Redesigning a minibinder for a DUF306 domain-containing protein

The target is a DUF306 domain-containing protein from Sphingomonadales.

Target sequence: MAQTAPTHELVGSDWRITSIDGEAPAAPDKARLSFESGRLSANLGCNAMSGPWRIEKTRLIAGPLMQTKMFCTGPVGEQEMAASALLVAGPAVERNGNRLTLRSSGHSAELERIEETGNGN

Starting binder sequence: DDFLGMSDEEMRKMAEELVKEAKENMKKDGIEAAKDGEYPVRADVEYNGKDYYFYFNVEVEKA

Structure prediction before any mutation:
């Protein structure tokens, strides 16, 4: 059963992107989405992008997104454009534990939460 | 936290101007959307001598 993810529950979380439009990320080690208070950040392996965000009901309201302008070819560039379009389209957000799904009429992404292991103190 | 040296307020102000300009250009060019809805837009911007993209949504309603 899908669950909503209110803004306060996402603040401070980091997510690895595991799928964009049903395809694995071209740079899986670099494909990330992070939520901070008032600012999200994303990178698919080439350009960094960032902008304001909030959750409205069950949708992520993000943007405008500022993005660096390095030249990216092939799958990374295509996925970067897809991710940018997805994020600003007000996608529906579904969270199941450490998995997050973003879905718009034109694009989708699946994500898995990145957990930082604490030091062995 | 500043993204590439641009504060949240600077980003917001720049984005508001870009959204306004995009809406005006669509009206001036007589562009009619096939359906009502939101359209993702990418704009080129310059900040502190460097070029960036701004991605945002423009809501289009049929008249």
């Amino acid at each position: 059963m899908a669950q909503t993810a209110p803004t306060h529950e996402l603040v401070g979380s980091d997510w690895r992107i595991t799928s964009i439009d049903g395809e694995a990320p071209a740079a899986p080690d670099k494909a990330r989405l992070s939520f901070e208070s008032g600012r999200l950040s994303a990178n698919l392996g080439c350009n960094a992008m960032s902008g304001p965000w909030r959750i409205e009901k069950t949708r992520l309201i993000a943007g405008p997104l500022m993005q660096t302008k390095m030249f990216c070819t092939g799958p990374v560039g295509e996925q970067e454009m897809a991710a940018s379009a997805l994020l600003v389209a007000g996608p529906a957000v579904e969270r199941n534990g450490n998995r997050l799904t973003l879905r718009s009429s034109g694009h989708s992404a699946e994500l898995e939460r990145i957990e930082e292991t604490g030091n062995g103190n | 936290d500043d993204f590439l040296g641009m504060s949240d307020e600077e980003m917001r102000k720049m984005a508001e101007e870009l959204v306004k300009e995009a809406k005006e250009n669509m009206k001036k060019d007589g562009i009619e959307a096939a359906k009502d809805g939101e359209y993702p837009v990418r704009a080129d911007v310059e900040y502190n001598g460097k070029d960036y993209y701004f991605y945002f949504n423009v809501e289009v309603e049929k008249a």

All structures and binding outcomes described here are computed predictions, not measurements.

1. The first round applies D1N/E38K/F54Y to the starting binder, and predicted binding is reduced. The changes remove an acid from the N-terminal loop, reverse a charge in the first strand and add a hydroxyl to a ring in the second strand. Neither design can be placed reliably on the target, so contacts cannot explain the difference. The starting binder remains the parent sequence.

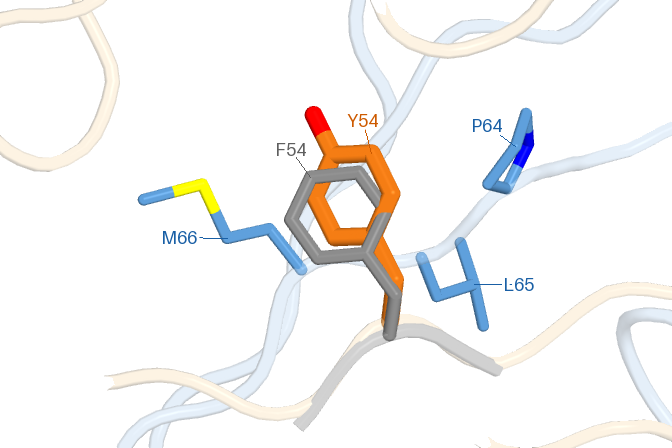
F54Y is shown near target P64, L65 and M66, with the old side chain in gray, the new one in orange and target residues in blue. In every panel, a dashed line is a polar contact in that particular model; the description keeps to bonds found in a majority of the models.

2. L4F, in the N-terminal loop, is predicted to strengthen binding greatly. The binder, which had no well-defined position with leucine here, now settles with F4 against target A48, M49, S50, M66 and T68. The broad aromatic ring probably covers this patch of methionines and small side chains well enough to anchor the loop. L4F is carried forward.

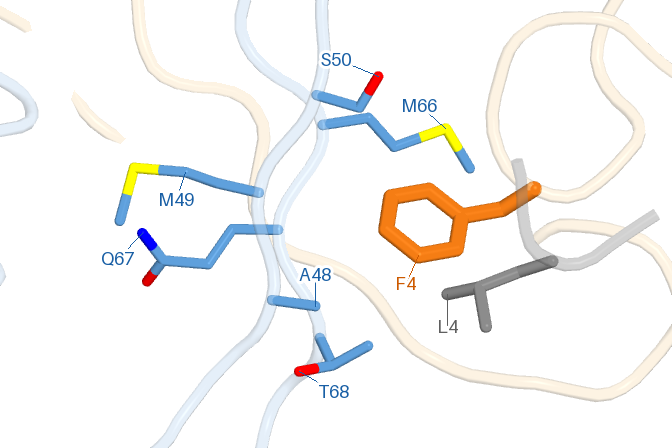
L4F is shown among target A48, M49, S50, M66 and T68.

3. With F3Y/F56M, predicted binding is essentially unchanged. In the binder's loop, Y3 lies against target R39, S50, G51 and P52 just as F3 does, and adds a hydrogen bond to the backbone of target G38. In the second strand, M56 preserves the contact of F56 with target P64. The new hydrogen bond brings no evident net gain in this pairing, and neither change is kept.

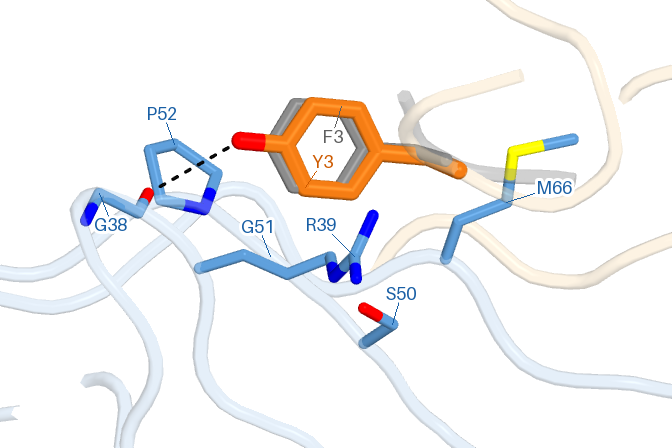
F3Y is shown beside target G38, R39, S50, G51 and P52.

4. D2I/F3L is expected to reduce affinity. In the parent sequence, D2 makes a backbone hydrogen bond with target R39, and F3 rests on target R39, S50, G51 and P52. Neither I2 nor L3 holds a lasting contact. A flat ring may suit this surface better than a branched side chain, although the loss of the aspartate could also matter. The parent sequence stands.

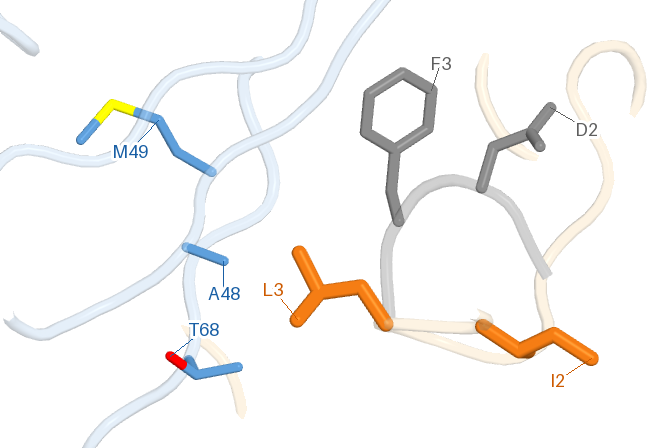
D2I/F3L is shown with target A48, M49 and T68, the old binder superimposed on the new pose.

5. Y52R/Y55H, both in the second strand, is predicted to weaken binding severely. Binder Y52 normally lies across target M66, Q67 and T68, while Y55 pairs its backbone with target L65 and touches target S84 and V88. With R52 and H55, both positions disengage and the binder sits differently on the target. The more polar side chains are plausibly poor partners for methionine and valine. Both changes are discarded.

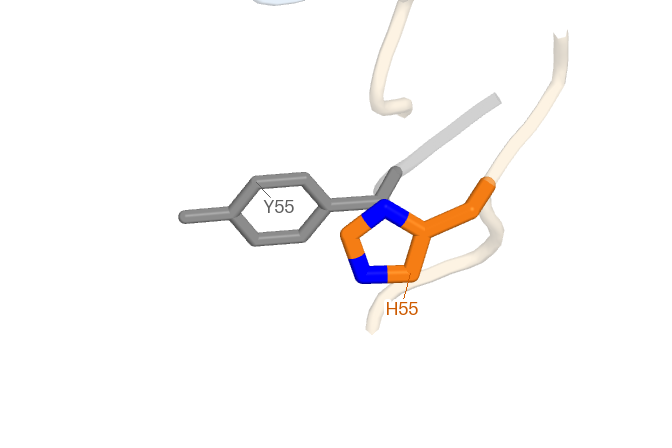
Y55H is shown with the old binder superimposed on the new pose and no target residue near enough to draw.

6. After F4H/Y53S, predicted binding is sharply reduced. H4 gives up the whole patch that F4 covers, and binder F3 slides from target R39, G51 and P52 toward target A48, M66 and Q67, as if filling the vacancy. S53 keeps the second strand's backbone hydrogen bond to target Q67 but loses the tyrosine's contact with target K69. Together with round 2, this suggests a need for a nonpolar ring at position 4, though Y53S may share the cost. The parent sequence is retained.

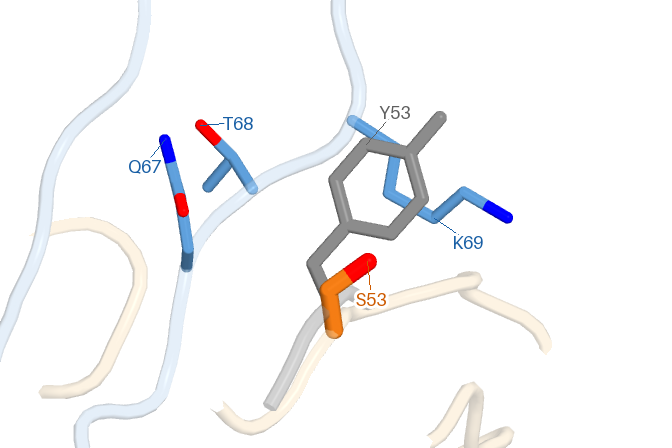
Y53S is shown next to target Q67, T68 and K69.

7. D1N/N57K is expected to enhance affinity. Where D1 has no stable partner, N1 hydrogen bonds to the backbone of target S37 and G38 and rests against the latter. In the second strand, N57 touches target V88, whereas K57 brings a positive charge near target R59, normally an unfavorable arrangement. The newly secured N-terminus is the likelier source of the gain, but the changes are not tested separately. Both enter the parent sequence.

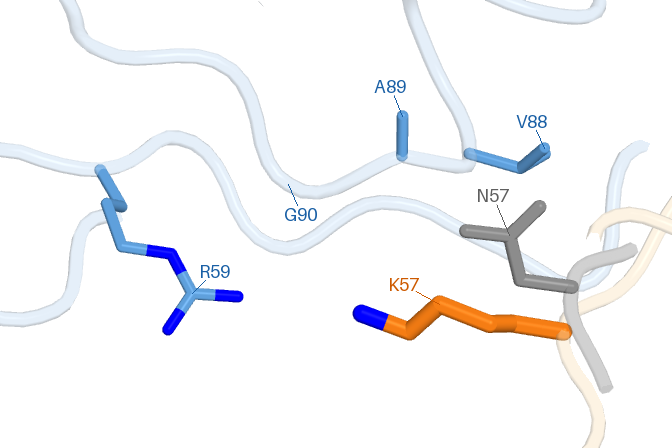
N57K is shown near target R59, V88, A89 and G90.

8. Y47E/F54W/K57R is predicted to diminish binding greatly. In the parent sequence, Y47 of the first strand touches target M66, F54 touches target P64 and M66, and K57 lies near target R59. The variant has no reliable placement, so its contacts cannot be read. An acid beside methionine or an oversized ring could each be responsible, and the arginine leaves the like charge in place. None is adopted.

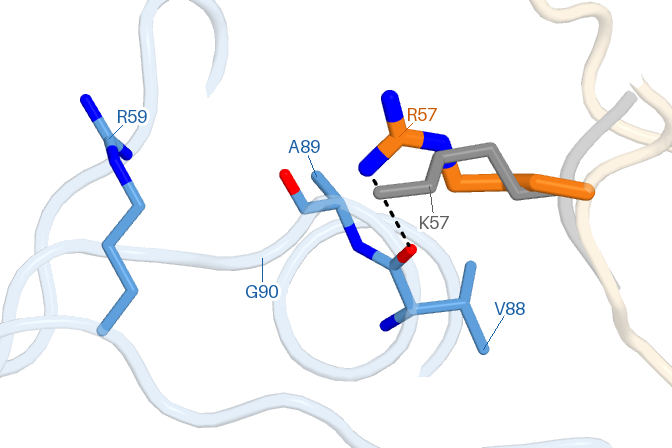
K57R is shown near target R59, V88, A89 and G90.

9. With F3M/Y55L, predicted binding is reduced. M3 touches target A48 and S50, leaving target R39, G51 and P52, and binder N1 and D2 lose their hydrogen bonds to target S37 and R39. L55 stays paired with the backbone of target L65 and in contact with target Q67, but trades packing against target S84 for L65. As in round 4, the loop loosens when position 3 lacks a ring, which may account for the result. The changes are dropped.

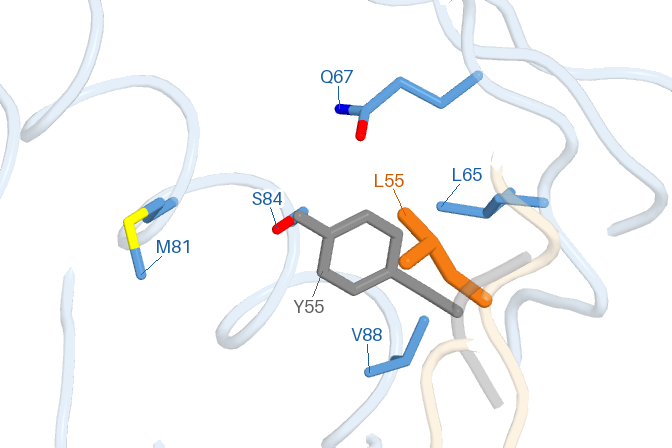
Y55L is shown among target L65, Q67, M81, S84 and V88.

10. Y55T is predicted to weaken the binding of this parent sequence markedly. Y55 supplies a backbone hydrogen bond to target L65 and contacts with target Q67 and S84, and T55 maintains none of them. The binder shifts, and even N1 and D2 lose their hydrogen bonds to target S37 and R39. In this setting, the large side chain appears to help hold the strand in place. Y55 stays.

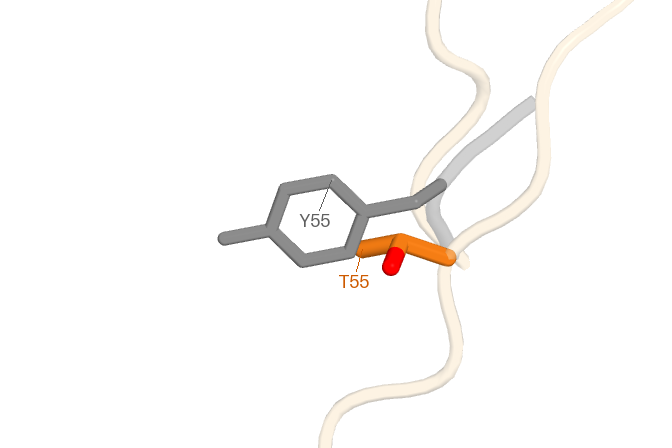
Y55T is shown with the old binder overlaid on the new pose and no target residue within drawing range.

11. Y47F leaves predicted binding about the same. Either ring lies against target M66 from the binder's first strand, so the hydroxyl seems to contribute little and the contact is probably mainly hydrophobic. The parent sequence keeps Y47.

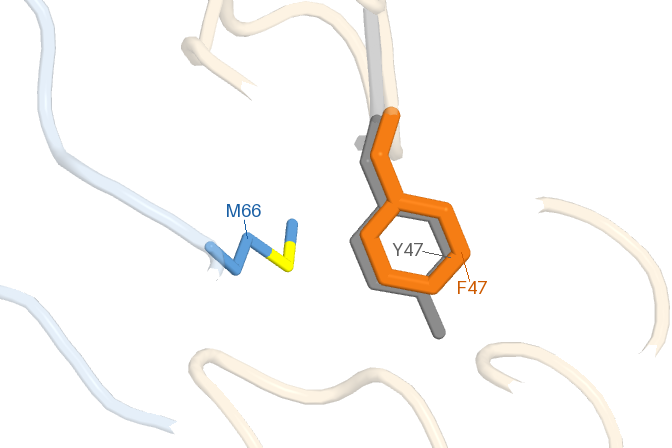
Y47F is shown beside target M66.

12. V45I/F54M is predicted to boost binding. In the first strand, I45 reaches target M66, which the shorter valine does not. In the second, M54 keeps the contact of F54 with target P64 but gives up target M66. Binder E38 also gains a salt bridge to target R59. Sharing the proline and methionine between two aliphatic side chains may give a better fit than spanning them with one ring. The pair is carried forward.

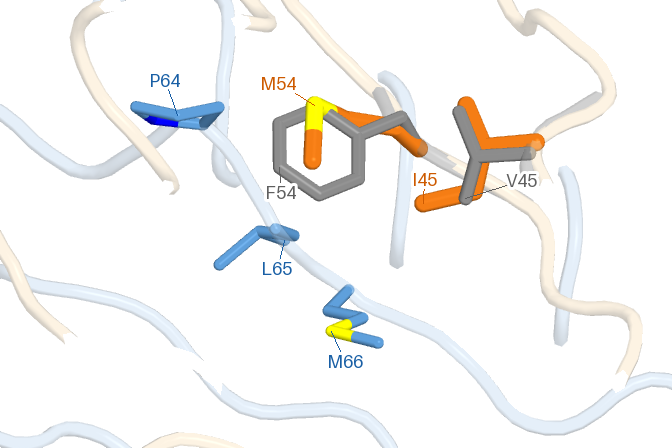
V45I/F54M is shown with target P64, L65 and M66.

13. With E38P/Y47F, predicted binding is effectively unchanged. Binder position 38 exchanges its salt bridge to target R59 for a nonpolar contact with target A89, while F47 again preserves the contact with target M66. The salt bridge is either worth little or offset by the new packing. Neither change is retained.

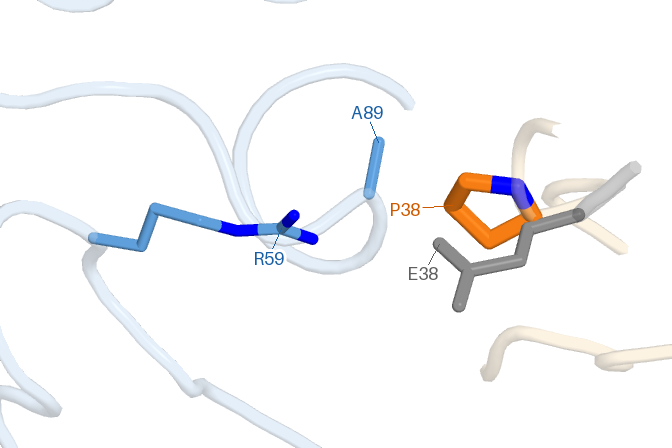
E38P is shown near target R59 and A89.

14. D36P, in the loop before the first strand, is expected to have no appreciable effect on affinity. Neither aspartate nor proline engages the target from here. The salt bridge between binder E38 and target R59 disappears, a further sign that it is dispensable. The parent sequence remains as it is.

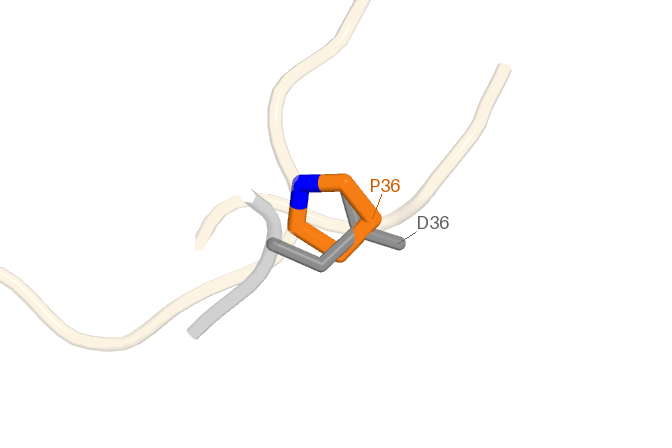
D36P is shown with no target residue near enough to draw.

15. With A34Y/E38I/Y55T, predicted binding is improved. Loop residue Y34, like the alanine before it, makes no persistent contact, and I38 replaces the salt bridge to target R59 with packing against target A89. T55 keeps the backbone bond to target L65 and the contact with target S84, exchanging target Q67 for V88. Binder P40, R42 and Y53 gain contacts with target V88, M81 and Q67 respectively, while F4 loses target M49 and K57 loses target A89. The contrast with round 10 shows that the effect of Y55T depends on the surrounding sequence. Perhaps the small threonine lets the first strand approach the target helix once residues such as I38 and I45 steady the binder. All three changes join the parent sequence.

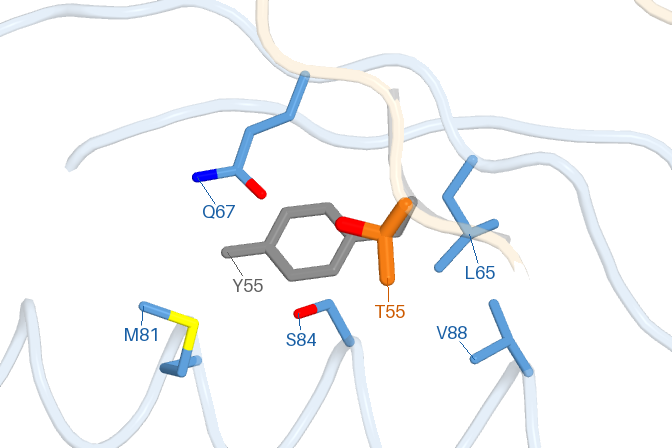
Y55T is shown among target L65, Q67, M81, S84 and V88.

16. I38V/F56Q/K57Q is expected to reduce affinity. The shorter V38 only grazes target A89, and binder P40, R42 and Y47 lose their contacts with target V88, M81 and M66. Q56 and Q57 sit more firmly against target P64 and V88 than their predecessors do, and M54 gains target M66. These gains in the second strand apparently fail to make up for the loosened first strand. The changes are set aside.

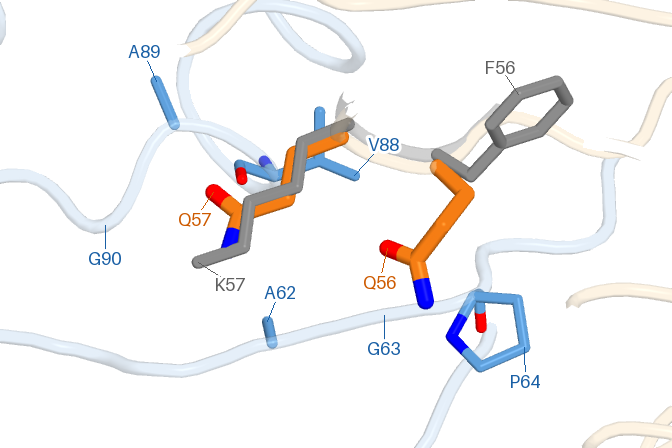
F56Q/K57Q is shown with target A62, G63, P64, V88, A89 and G90.

17. R42I/Y52V/Y53W is predicted to diminish binding sharply. I42 loses the arginine's contact with target M81, and V52 retains target M66 but no longer reaches target Q67 or T68. W53 preserves the interactions of Y53 with target Q67 and K69, which makes the two shortened side chains the likelier causes. The binder's loop also rearranges: F3 leaves target R39 and G51 for A48, and binder M6 replaces D2 in hydrogen bonding to target R39. The parent sequence stands.

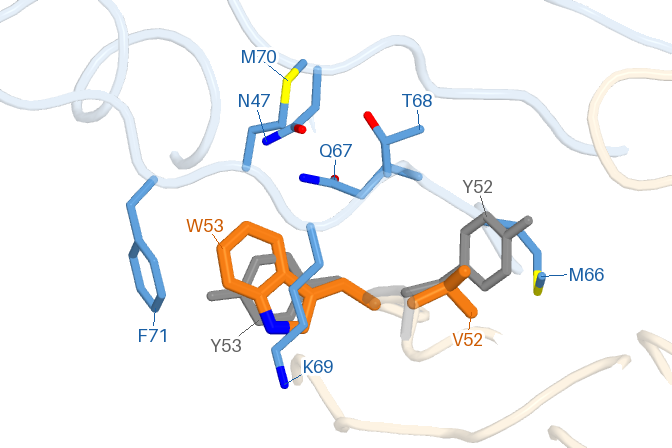
Y52V/Y53W is shown with target N47 and the stretch from M66 to F71.

18. D8N/K57A is predicted to weaken binding. D8, in the binder's first helix, has no regular partner, whereas N8 hydrogen bonds to the backbone of target G38 and touches target P52. A57 rests on target V88, which K57 only brushes, and binder M11 and D51 gain target P52 and K69. However, D2 loses its hydrogen bond to target R39 and F3 loses target P52. The added contacts may come at the expense of more useful ones in the loop. Neither change is kept.

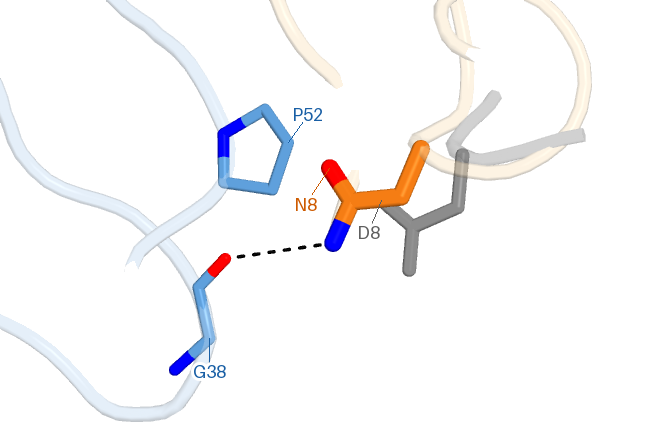
D8N is shown beside target G38 and P52.

The best design overall comes from round 15. It carries D1N/L4F/A34Y/E38I/V45I/F54M/Y55T/N57K, its interface is modelled with confidence, and its predicted binding is greatly improved over the start.

Final binder sequence: NDFFGMSDEEMRKMAEELVKEAKENMKKDGIEAYKDGIYPVRADIEYNGKDYYMTFKVEVEKA

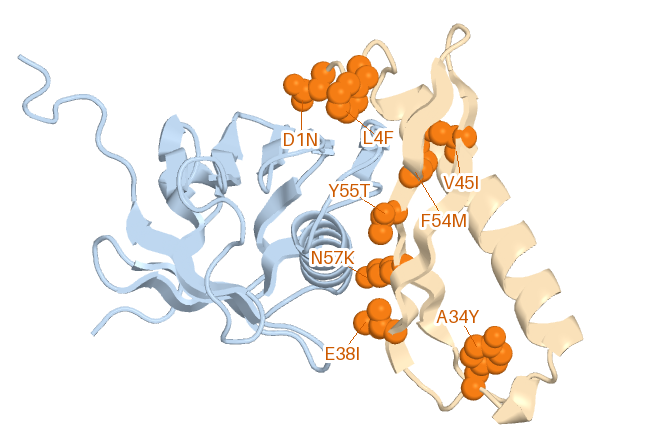
The final complex is shown with the target in pale blue, the binder in pale orange and the side chains that differ from the start as orange spheres.

For this target, the predictions favor an N-terminal loop with two aromatic anchors. Binder F4, the only change to give a large gain by itself, covers target A48, M66 and T68. Phenylalanine or tyrosine at position 3 covers target R39 and S50 to P52, and binder N1 and D2 add hydrogen bonds along target S37 to R39.

They also favor a second strand whose backbone pairs with target Q67 and L65 through binder positions 53 and 55. Around this pairing, the preferred side chains are aromatic at 47, 52 and 53 and aliphatic at 45 and 54, together covering target P64 and M66 to K69. Binder D44 adds a salt bridge to target K69, though its value is untested. The target's helical surface from M81 to A89 is met by nonpolar I38 and P40, the long R42 side chain and T55.

The changes to avoid, mostly seen in combinations, are removing the rings at binder positions 3, 4 and 52, placing charged residues against target M66, and shrinking position 55 without supporting changes elsewhere. A salt bridge to target R59 appears optional, and extra contacts are not favored when they displace those of the N-terminal loop.